# Interface replacements in a nanobody designed against archaeal IF-5A

Target, archaeal translation initiation factor IF-5A: MPGTTRVEVRTLKVGRYVALDDNAYKILGMSKSKPGKHGGAKARIELEDIFTGQKKSHVSPVTDSINVPMIEKGSAIITHIDGGEVHAMDNKTYETLILPLDGMSLEAGGEILWMEAMGRYKIIRDH

Starting nanobody: QVQLQESGGGLVQAGGSLRLSCAASGNIEQIPVMGWYRQAPGKEREFVAAINHFGITNYADSVKGRFTISRDNAKNTVYLQMNSLKPEDTAVYYCASLTVGYWGQGTQVTVSS

Structure prediction before any mutation:
Amino acid sequence: MPGTTRVEVRTLKVGRYVALDDNAYKILGMSKSKPGKHGGAKARIELEDIFTGQKKSHVSPVTDSINVPMIEKGSAIITHIDGGEVHAMDNKTYETLILPLDGMSLEAGGEILWMEAMGRYKIIRDH
Amino acid sequence: QVQLQESGGGLVQAGGSLRLSCAASGNIEQIPVMGWYRQAPGKEREFVAAINHFGITNYADSVKGRFTISRDNAKNTVYLQMNSLKPEDTAVYYCASLTVGYWGQGTQVTVSS
């Protein structure tokens, strides 16, 4: 899966990320259980899609591997907003970025913080 | 603190050219993004072009291929070269320092058919 690395499930922590089915998720919660006297420990992982906000649970043995997305963050200057899209010039790479407005009140000249995972961009709302 | 003053507007026939200048009263080297915006009568202000401090540009689709933004940091000046002008380019053109939110007073461009 492009833009990801593999780790063991046992190393995951709340606030970190996983990639499942080409989607990036933030870990909201974890619990571990051993379902029987001879079964291996399993983790139940509560997830939120970074881009859609959709929540789900994922259960996996703690010894299994899972994909973790490579997360990039940066800042950019808004040049204009068009049709629900924010156009911005990245402060480090000089690329023009297009990011969803997502109902935010933004203006040309404003500075945004952004994150990217697996080819998708969003503006970080709590920055 | 930067003050911006546009010049170079005027009346021109369709198909003609104009070059707008934006003189800054402060050092623009530290201003990462400068831009041009325009406002026609009865319309909202719209984006025309932007340039960052490394010379990378972005243009509105309606002017792409006809307008060129450039920046001369030694002269503290941003330019907008406008070629192949059309009547719909008629507007007041504003220079802006996007990162600090300063705007010029505007210069009128009128393109006659």

Numbering is sequential along each chain and follows no antibody scheme. The site lies on target strands bearing I77, T79, H80, M89, Y94 and G109, and on adjoining loops that include A108. The binder's CDR2 covers target M89 and Y94, while CDR1 and CDR3 meet at target I77. From the framework, binder Y37 hydrogen-bonds to the backbone of target T79, and binder F47 rests against target T79 and H80.

All structures, and every gain, loss or neutral result, are computed estimates rather than measurements. Each trial applies several replacements to the running best, so explanations for single residues are inferences.

## The CDR contacts around target I77, T79 and M89

Trial 1 makes V33→L, L98→Q and T99→S. Binder V33 and T99 contact target I77, and binder L98 lies against target T79 and G109. Predicted binding is weaker. The variant has no reliable pose, possibly because the polar CDR3 replacements remove nonpolar contact.

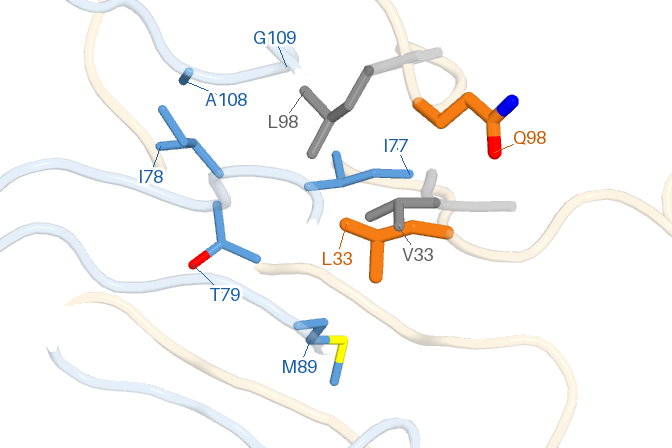
L98→Q and V33→L near target I77, T79 and G109, with old side chains gray, new ones orange and target residues blue. Dashes in these pictures mark polar contacts in a single prediction; the text goes by what most predictions agree on, which may be fewer bonds.

Trial 2 combines A50→L, F54→V, T57→S and T99→I, whose original residues touch target T79, Y94, M89 (faintly) and I77, respectively. The variant ranks lower. It cannot be placed with confidence, and leucine may be too large for the space alanine occupies.

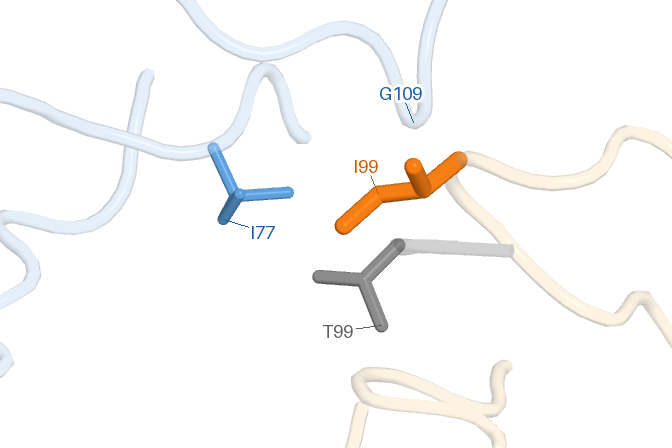
T99→I beside target I77 and G109.

In trial 3, A50→K, N52→Y and L98→I alter residues that cover target T79, M89 and G109. The set is computed to be unfavorable. No dependable pose emerges, though burying a charged lysine at position 50 could be costly.

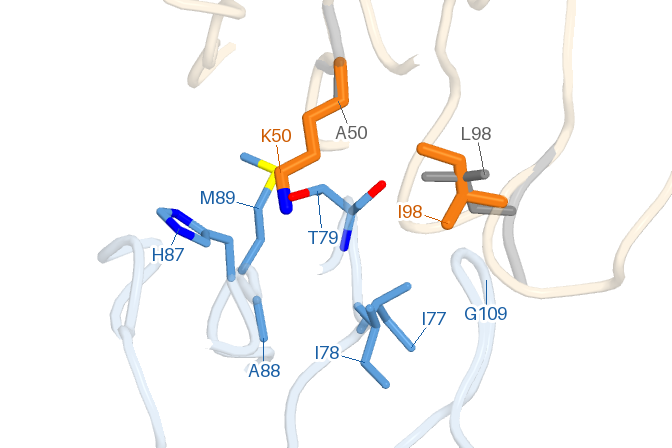
L98→I and A50→K laid onto the earlier design's pose, near target T79, H87 and G109.

Trial 4 changes the same three positions with A50→G, N52→M and L98→F, and adds N58→Y where asparagine grazes target T79, H80 and T96. This is a poorer predicted binder. Its placement is uncertain, and the larger side chains may fit poorly against the strands.

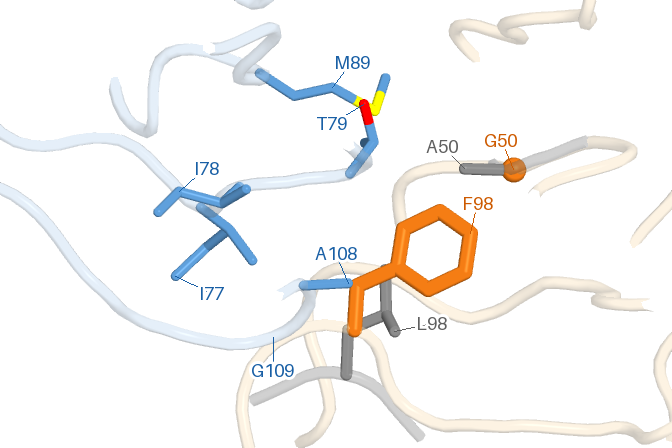
L98→F and A50→G superimposed on the earlier pose, near target T79, M89 and A108.

Trial 5 introduces N52→H, I56→F and T57→D. All three original residues touch target M89, threonine only lightly, and isoleucine also meets target Y94. The replacements are predicted to be tolerated, with about the same rank, and are not kept. Binder H52 and F56 both lie against target Y94, so ring contacts may offset the packing lost at M89.

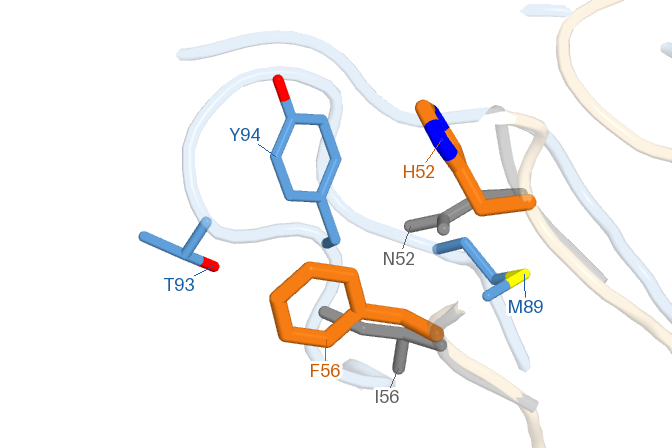
I56→F and N52→H beside target M89, T93 and Y94.

Trial 6 makes V33→S, N52→L and F54→G, at residues contacting target I77, M89 and Y94, respectively. The combination is predicted to be damaging. The pose is unresolved, plausibly because serine and glycine give up hydrophobic surface.

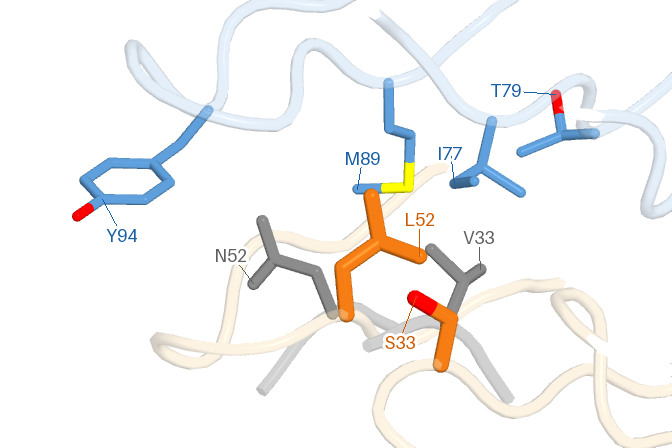
N52→L and V33→S laid onto the earlier pose, near target I77, M89 and Y94.

In trial 7, N52→K, F54→Y and I56→S replace the residues over target M89 and Y94, while L98→S replaces a contact with target T79 and G109. The design ranks lower. No pose is convincing, and the added polarity may be ill suited to these largely nonpolar contacts.

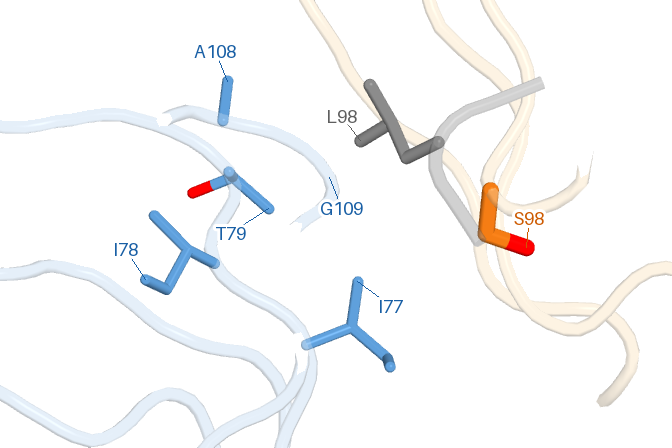
L98→S superimposed on the earlier pose, near target T79, A108 and G109.

Trial 8 combines F54→L, I56→L, N58→G and T99→N. The first two original residues share target Y94, the asparagine skims target T79, H80 and T96, and the threonine meets target I77. Predicted binding is weaker. Without a trustworthy pose, the contacts offer no explanation.

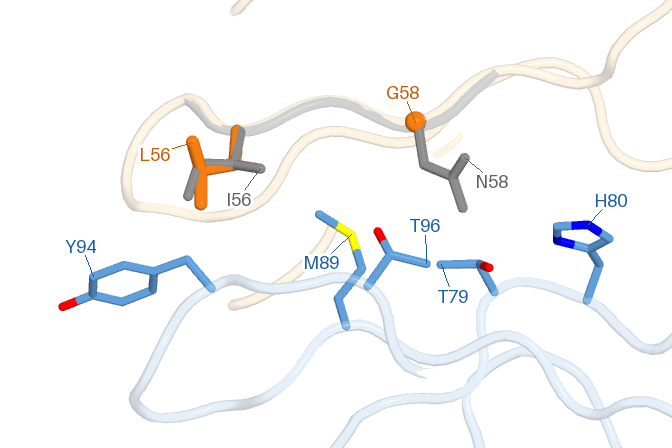
I56→L and N58→G laid onto the earlier pose, near target H80, M89 and Y94.

Trial 9 applies V33→L, N52→Y and F54→Y at contacts with target I77, M89 and Y94, plus N58→G at the light contact around target H80. These replacements are computed to be unfavorable. The binding geometry is uncertain, and crowding by the three enlarged side chains is one possible cause.

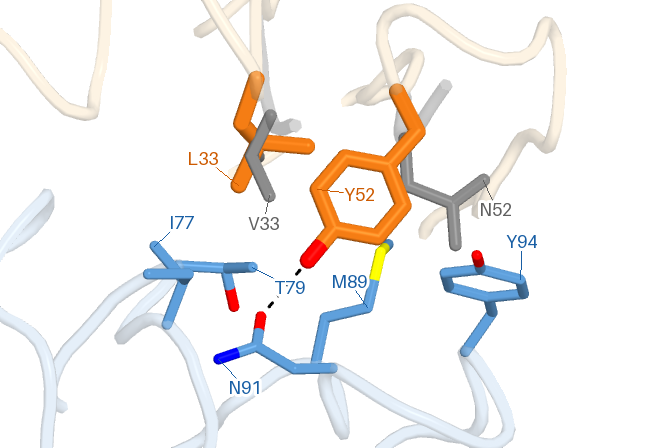
N52→Y and V33→L near target I77, M89 and Y94.

Trial 10 makes F54→L and I56→V, both at contacts with target Y94, and L98→M and T99→F, where CDR3 meets target I77, T79 and G109. The result is a poorer predicted binder. It lacks a reliable pose although every new residue is nonpolar, suggesting that shape matters as well as hydrophobicity.

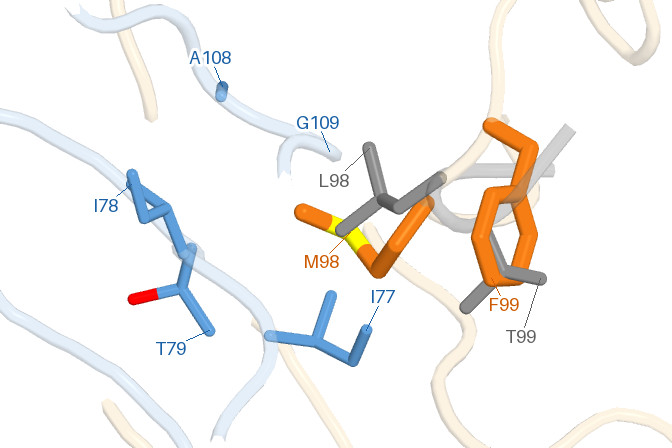
L98→M and T99→F near target I77, T79 and G109.

## CDR2 and its neighbors along the target strands

Trial 11 introduces N52→S, H53→I and N58→E. Binder N52 rests on target M89, binder H53 has no steady partner, and binder N58 grazes target T79, H80 and T96. Predicted binding is much stronger, and the variant becomes the running best.

Binder E58 hydrogen-bonds to target T79 and H87 and lies against H80 and T96. Binder S52, I53, P32 and V33 now gather around target Y94, while binder V33 loses target I77 and binder I56 loses target M89. Glutamate's extra length probably lets it reach the polar partners, and a small serine may let the loops close around the tyrosine.

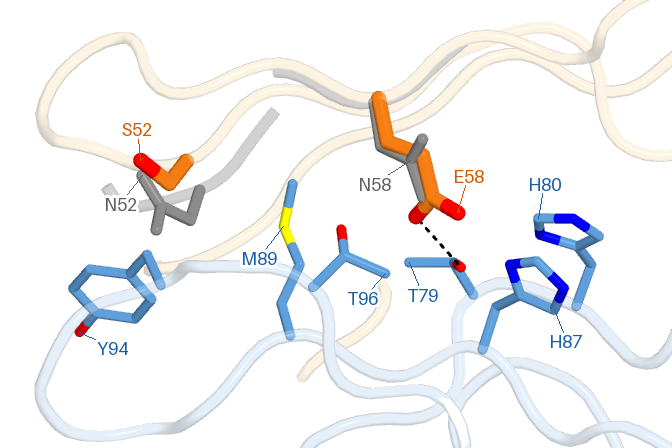
N58→E and N52→S with target T79, H80, H87 and Y94.

Trial 12 makes P32→Y, I53→M and I56→R, all at contacts with target Y94, and T99→E at the contact with target I77. The variant ranks lower. Binder Y32 and R56 still reach target Y94, and the arginine forms a salt bridge with target E95. However, binder M53 has no steady contact and E99 only brushes target I77, losses that may outweigh the new charge pair.

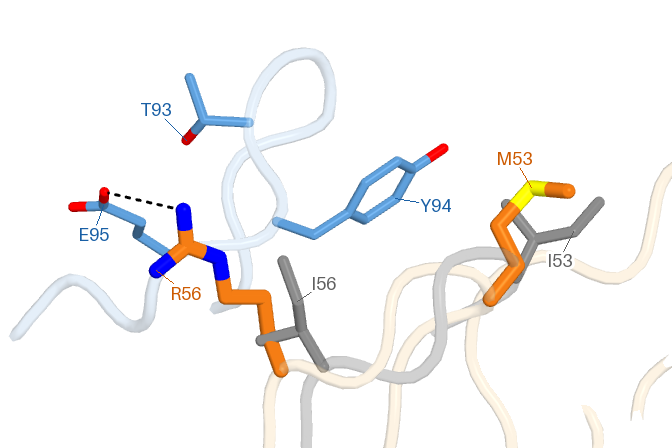
I56→R and I53→M near target T93, Y94 and E95.

In trial 13, V33→T, S52→R and F54→Y change three neighbors of target Y94, of which the valine also touches target M89. The set is predicted to be severely damaging. No credible pose remains, perhaps because arginine cannot fit where serine sits.

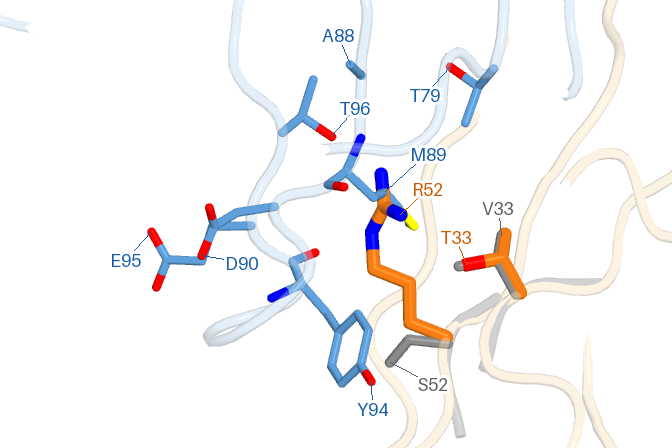
S52→R and V33→T superimposed on the earlier pose, near target M89, Y94 and T96.

## Target Y94 and the E107–G109 edge

Trial 14 combines P32→K and F54→V, at contacts with target Y94, with T99→N at target I77 and G101→K at a position lacking steady contact. This is a better predicted binder, and all four replacements carry forward. The first three positions keep their partners, binder K101 reaches target G109, and binder L98 gains target A108. Broader CDR3 contact may explain the gain. F54→V and T99→N also occur in the lower-ranked trials 2 and 8, so a group's result need not apply to each member.

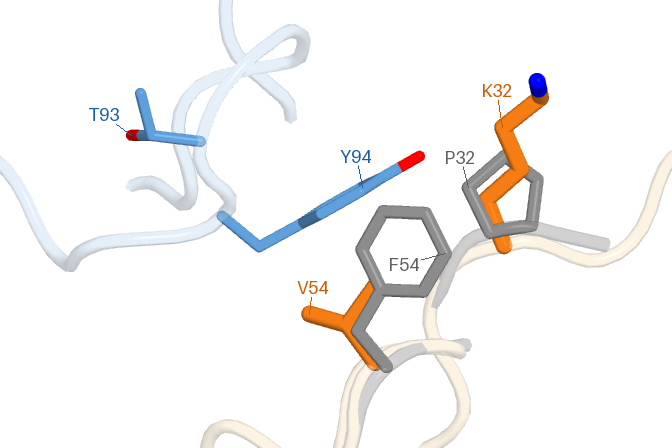
F54→V and P32→K beside target T93 and Y94.

Trial 15 makes S52→T, I53→M and V54→N, all at residues lying against target Y94. Predicted binding is much weaker. Each new residue still touches that tyrosine, and the threonine adds target M89, but binder K32 and V33 lose target Y94 and binder L98 loses target A108. The altered CDR2 may shift the other loops out of place.

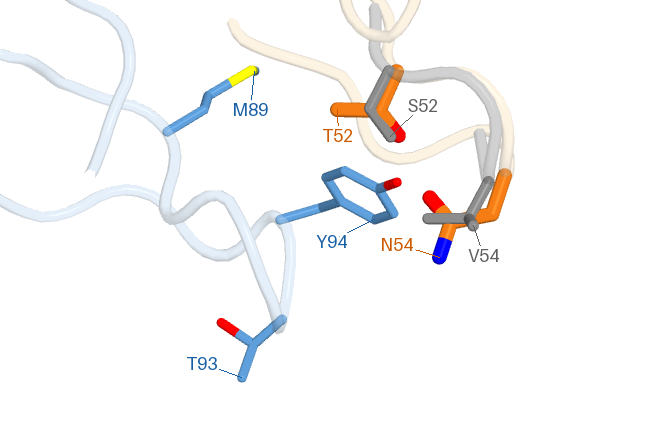
S52→T and V54→N near target M89, T93 and Y94.

Trial 16 introduces A50→Y, I53→F and I56→W. The alanine lightly touches target T79 and M89, and both isoleucines contact target Y94. The aromatic set is computed to be unfavorable. Binder Y50 and W56 hydrogen-bond to target T96, and binder S52 and K101 gain bonds to the target backbone. Yet binder V33, Y37 and F47 lose packing against target Y94, A108 and T79, respectively, suggesting that the added bulk displaces the framework.

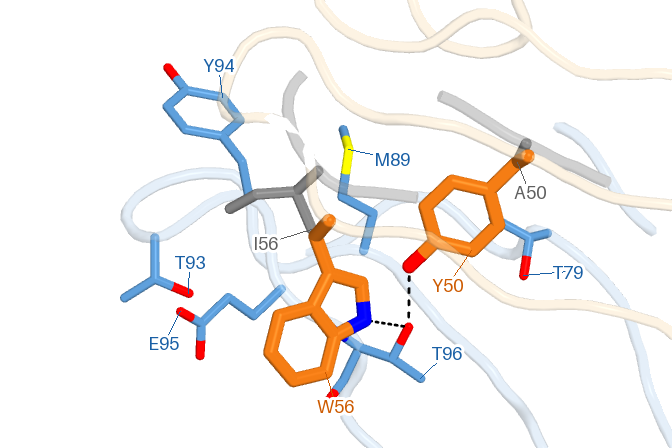
I56→W and A50→Y with target T79, Y94, E95 and T96.

In trial 17, V33→I, S52→A and I56→R replace residues around target Y94, with the valine also on target M89. Predicted binding is essentially unchanged, and the running best stands. Binder I33 adds target I77 and binder A52 retains target Y94. Binder R56 hydrogen-bonds to the backbone of target T93, and binder E58 to target T96. Binder L98 loses target A108, which may offset these gains.

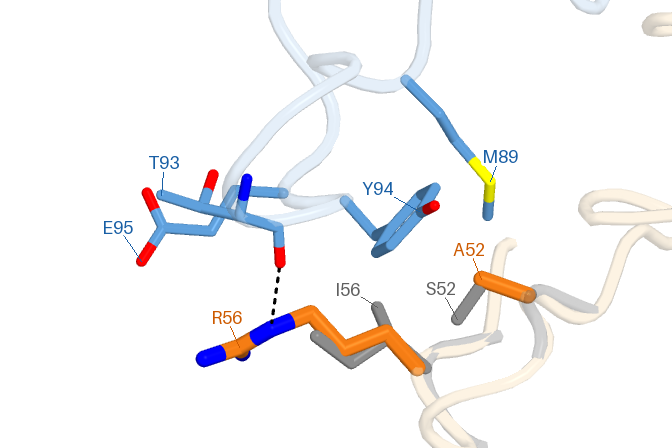
I56→R and S52→A near target T93, Y94 and E95.

Trial 18 applies K32→V, V33→P and V54→R at contacts with target Y94, and K101→R at the contact with target G109. The design ranks lower. Binder R101 forms a salt bridge with target E107 and bonds to the G109 backbone, while binder R54 keeps target Y94. Binder V32 and P33 have no steady partners, so lost CDR1 packing probably dominates.

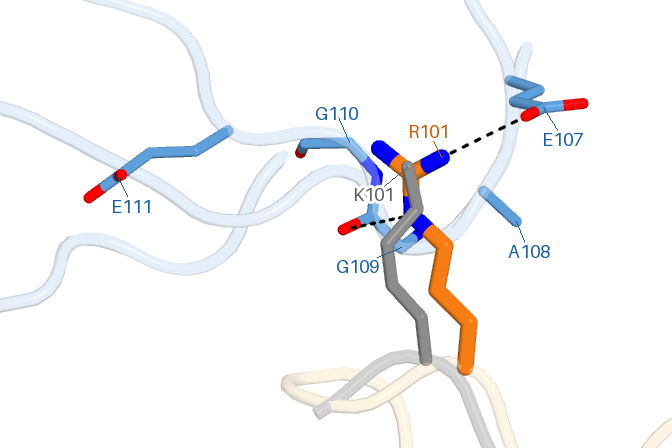
K101→R beside target E107, A108 and G109.

Trial 19 makes I31→F, V33→I and I56→N. Binder I31 has no steady contact, V33 touches target M89 and Y94, and binder I56 touches target Y94. Predicted binding is stronger, and the variant becomes the running best. Binder I33 spans target I77, M89 and Y94, binder N56 hydrogen-bonds to the backbone of target Y94, and binder W103 gains target A108. Fuller packing and the backbone bond plausibly help, although I33 also appears in the neutral trial 17. Binder F31 has no steady partner, so contacts do not explain any part it plays.

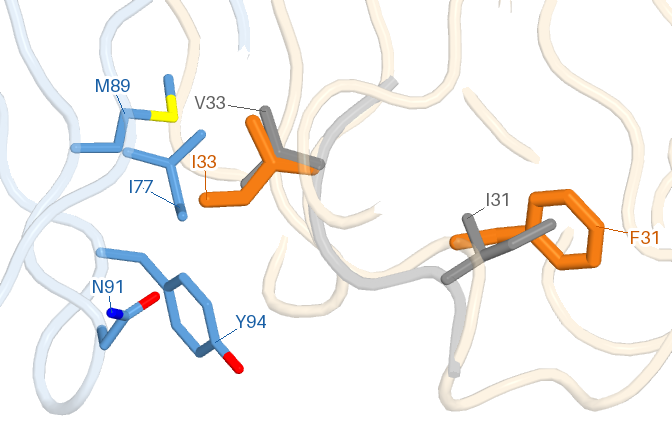
V33→I and I31→F with target I77, M89 and Y94.

## The whole interface

The best design carries the replacements from trials 11, 14 and 19, has a confidently modelled interface, and ranks far higher than the start.

Final nanobody: QVQLQESGGGLVQAGGSLRLSCAASGNIEQFKIMGWYRQAPGKEREFVAAISIVGNTEYADSVKGRFTISRDNAKNTVYLQMNSLKPEDTAVYYCASLNVKYWGQGTQVTVSS

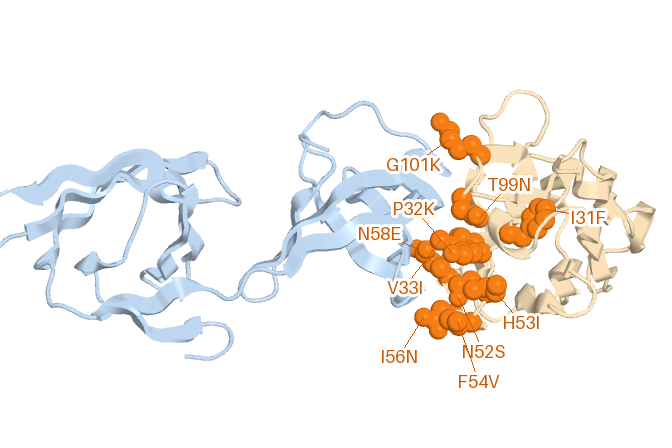
The final complex, with the target pale blue, the binder pale orange and side chains that differ from the start as orange spheres.

The predictions favor a binder that surrounds target Y94, here with K32, I33, S52, I53, V54 and N56. They prefer valine or isoleucine at 33, a small serine or alanine at 52, and branched nonpolar residues at 53 and 54. Position 56 accepts more varied chemistry, including an amide that reaches the target backbone.

Elsewhere, they favor glutamate at binder 58 to bond with target T79 and H87, and lysine at binder 101, which pairs with target E107 in the final model. Binder Y37, F47, A50 and L98 hold the region around target T79 and are best retained, with a compact, uncharged residue at 99 against target I77.

The predictions disfavor combinations that put bulk at binder 50, long side chains at 52, or serine, threonine or proline at 33. They also disfavor adding hydrogen bonds or salt bridges at the expense of packing across the site.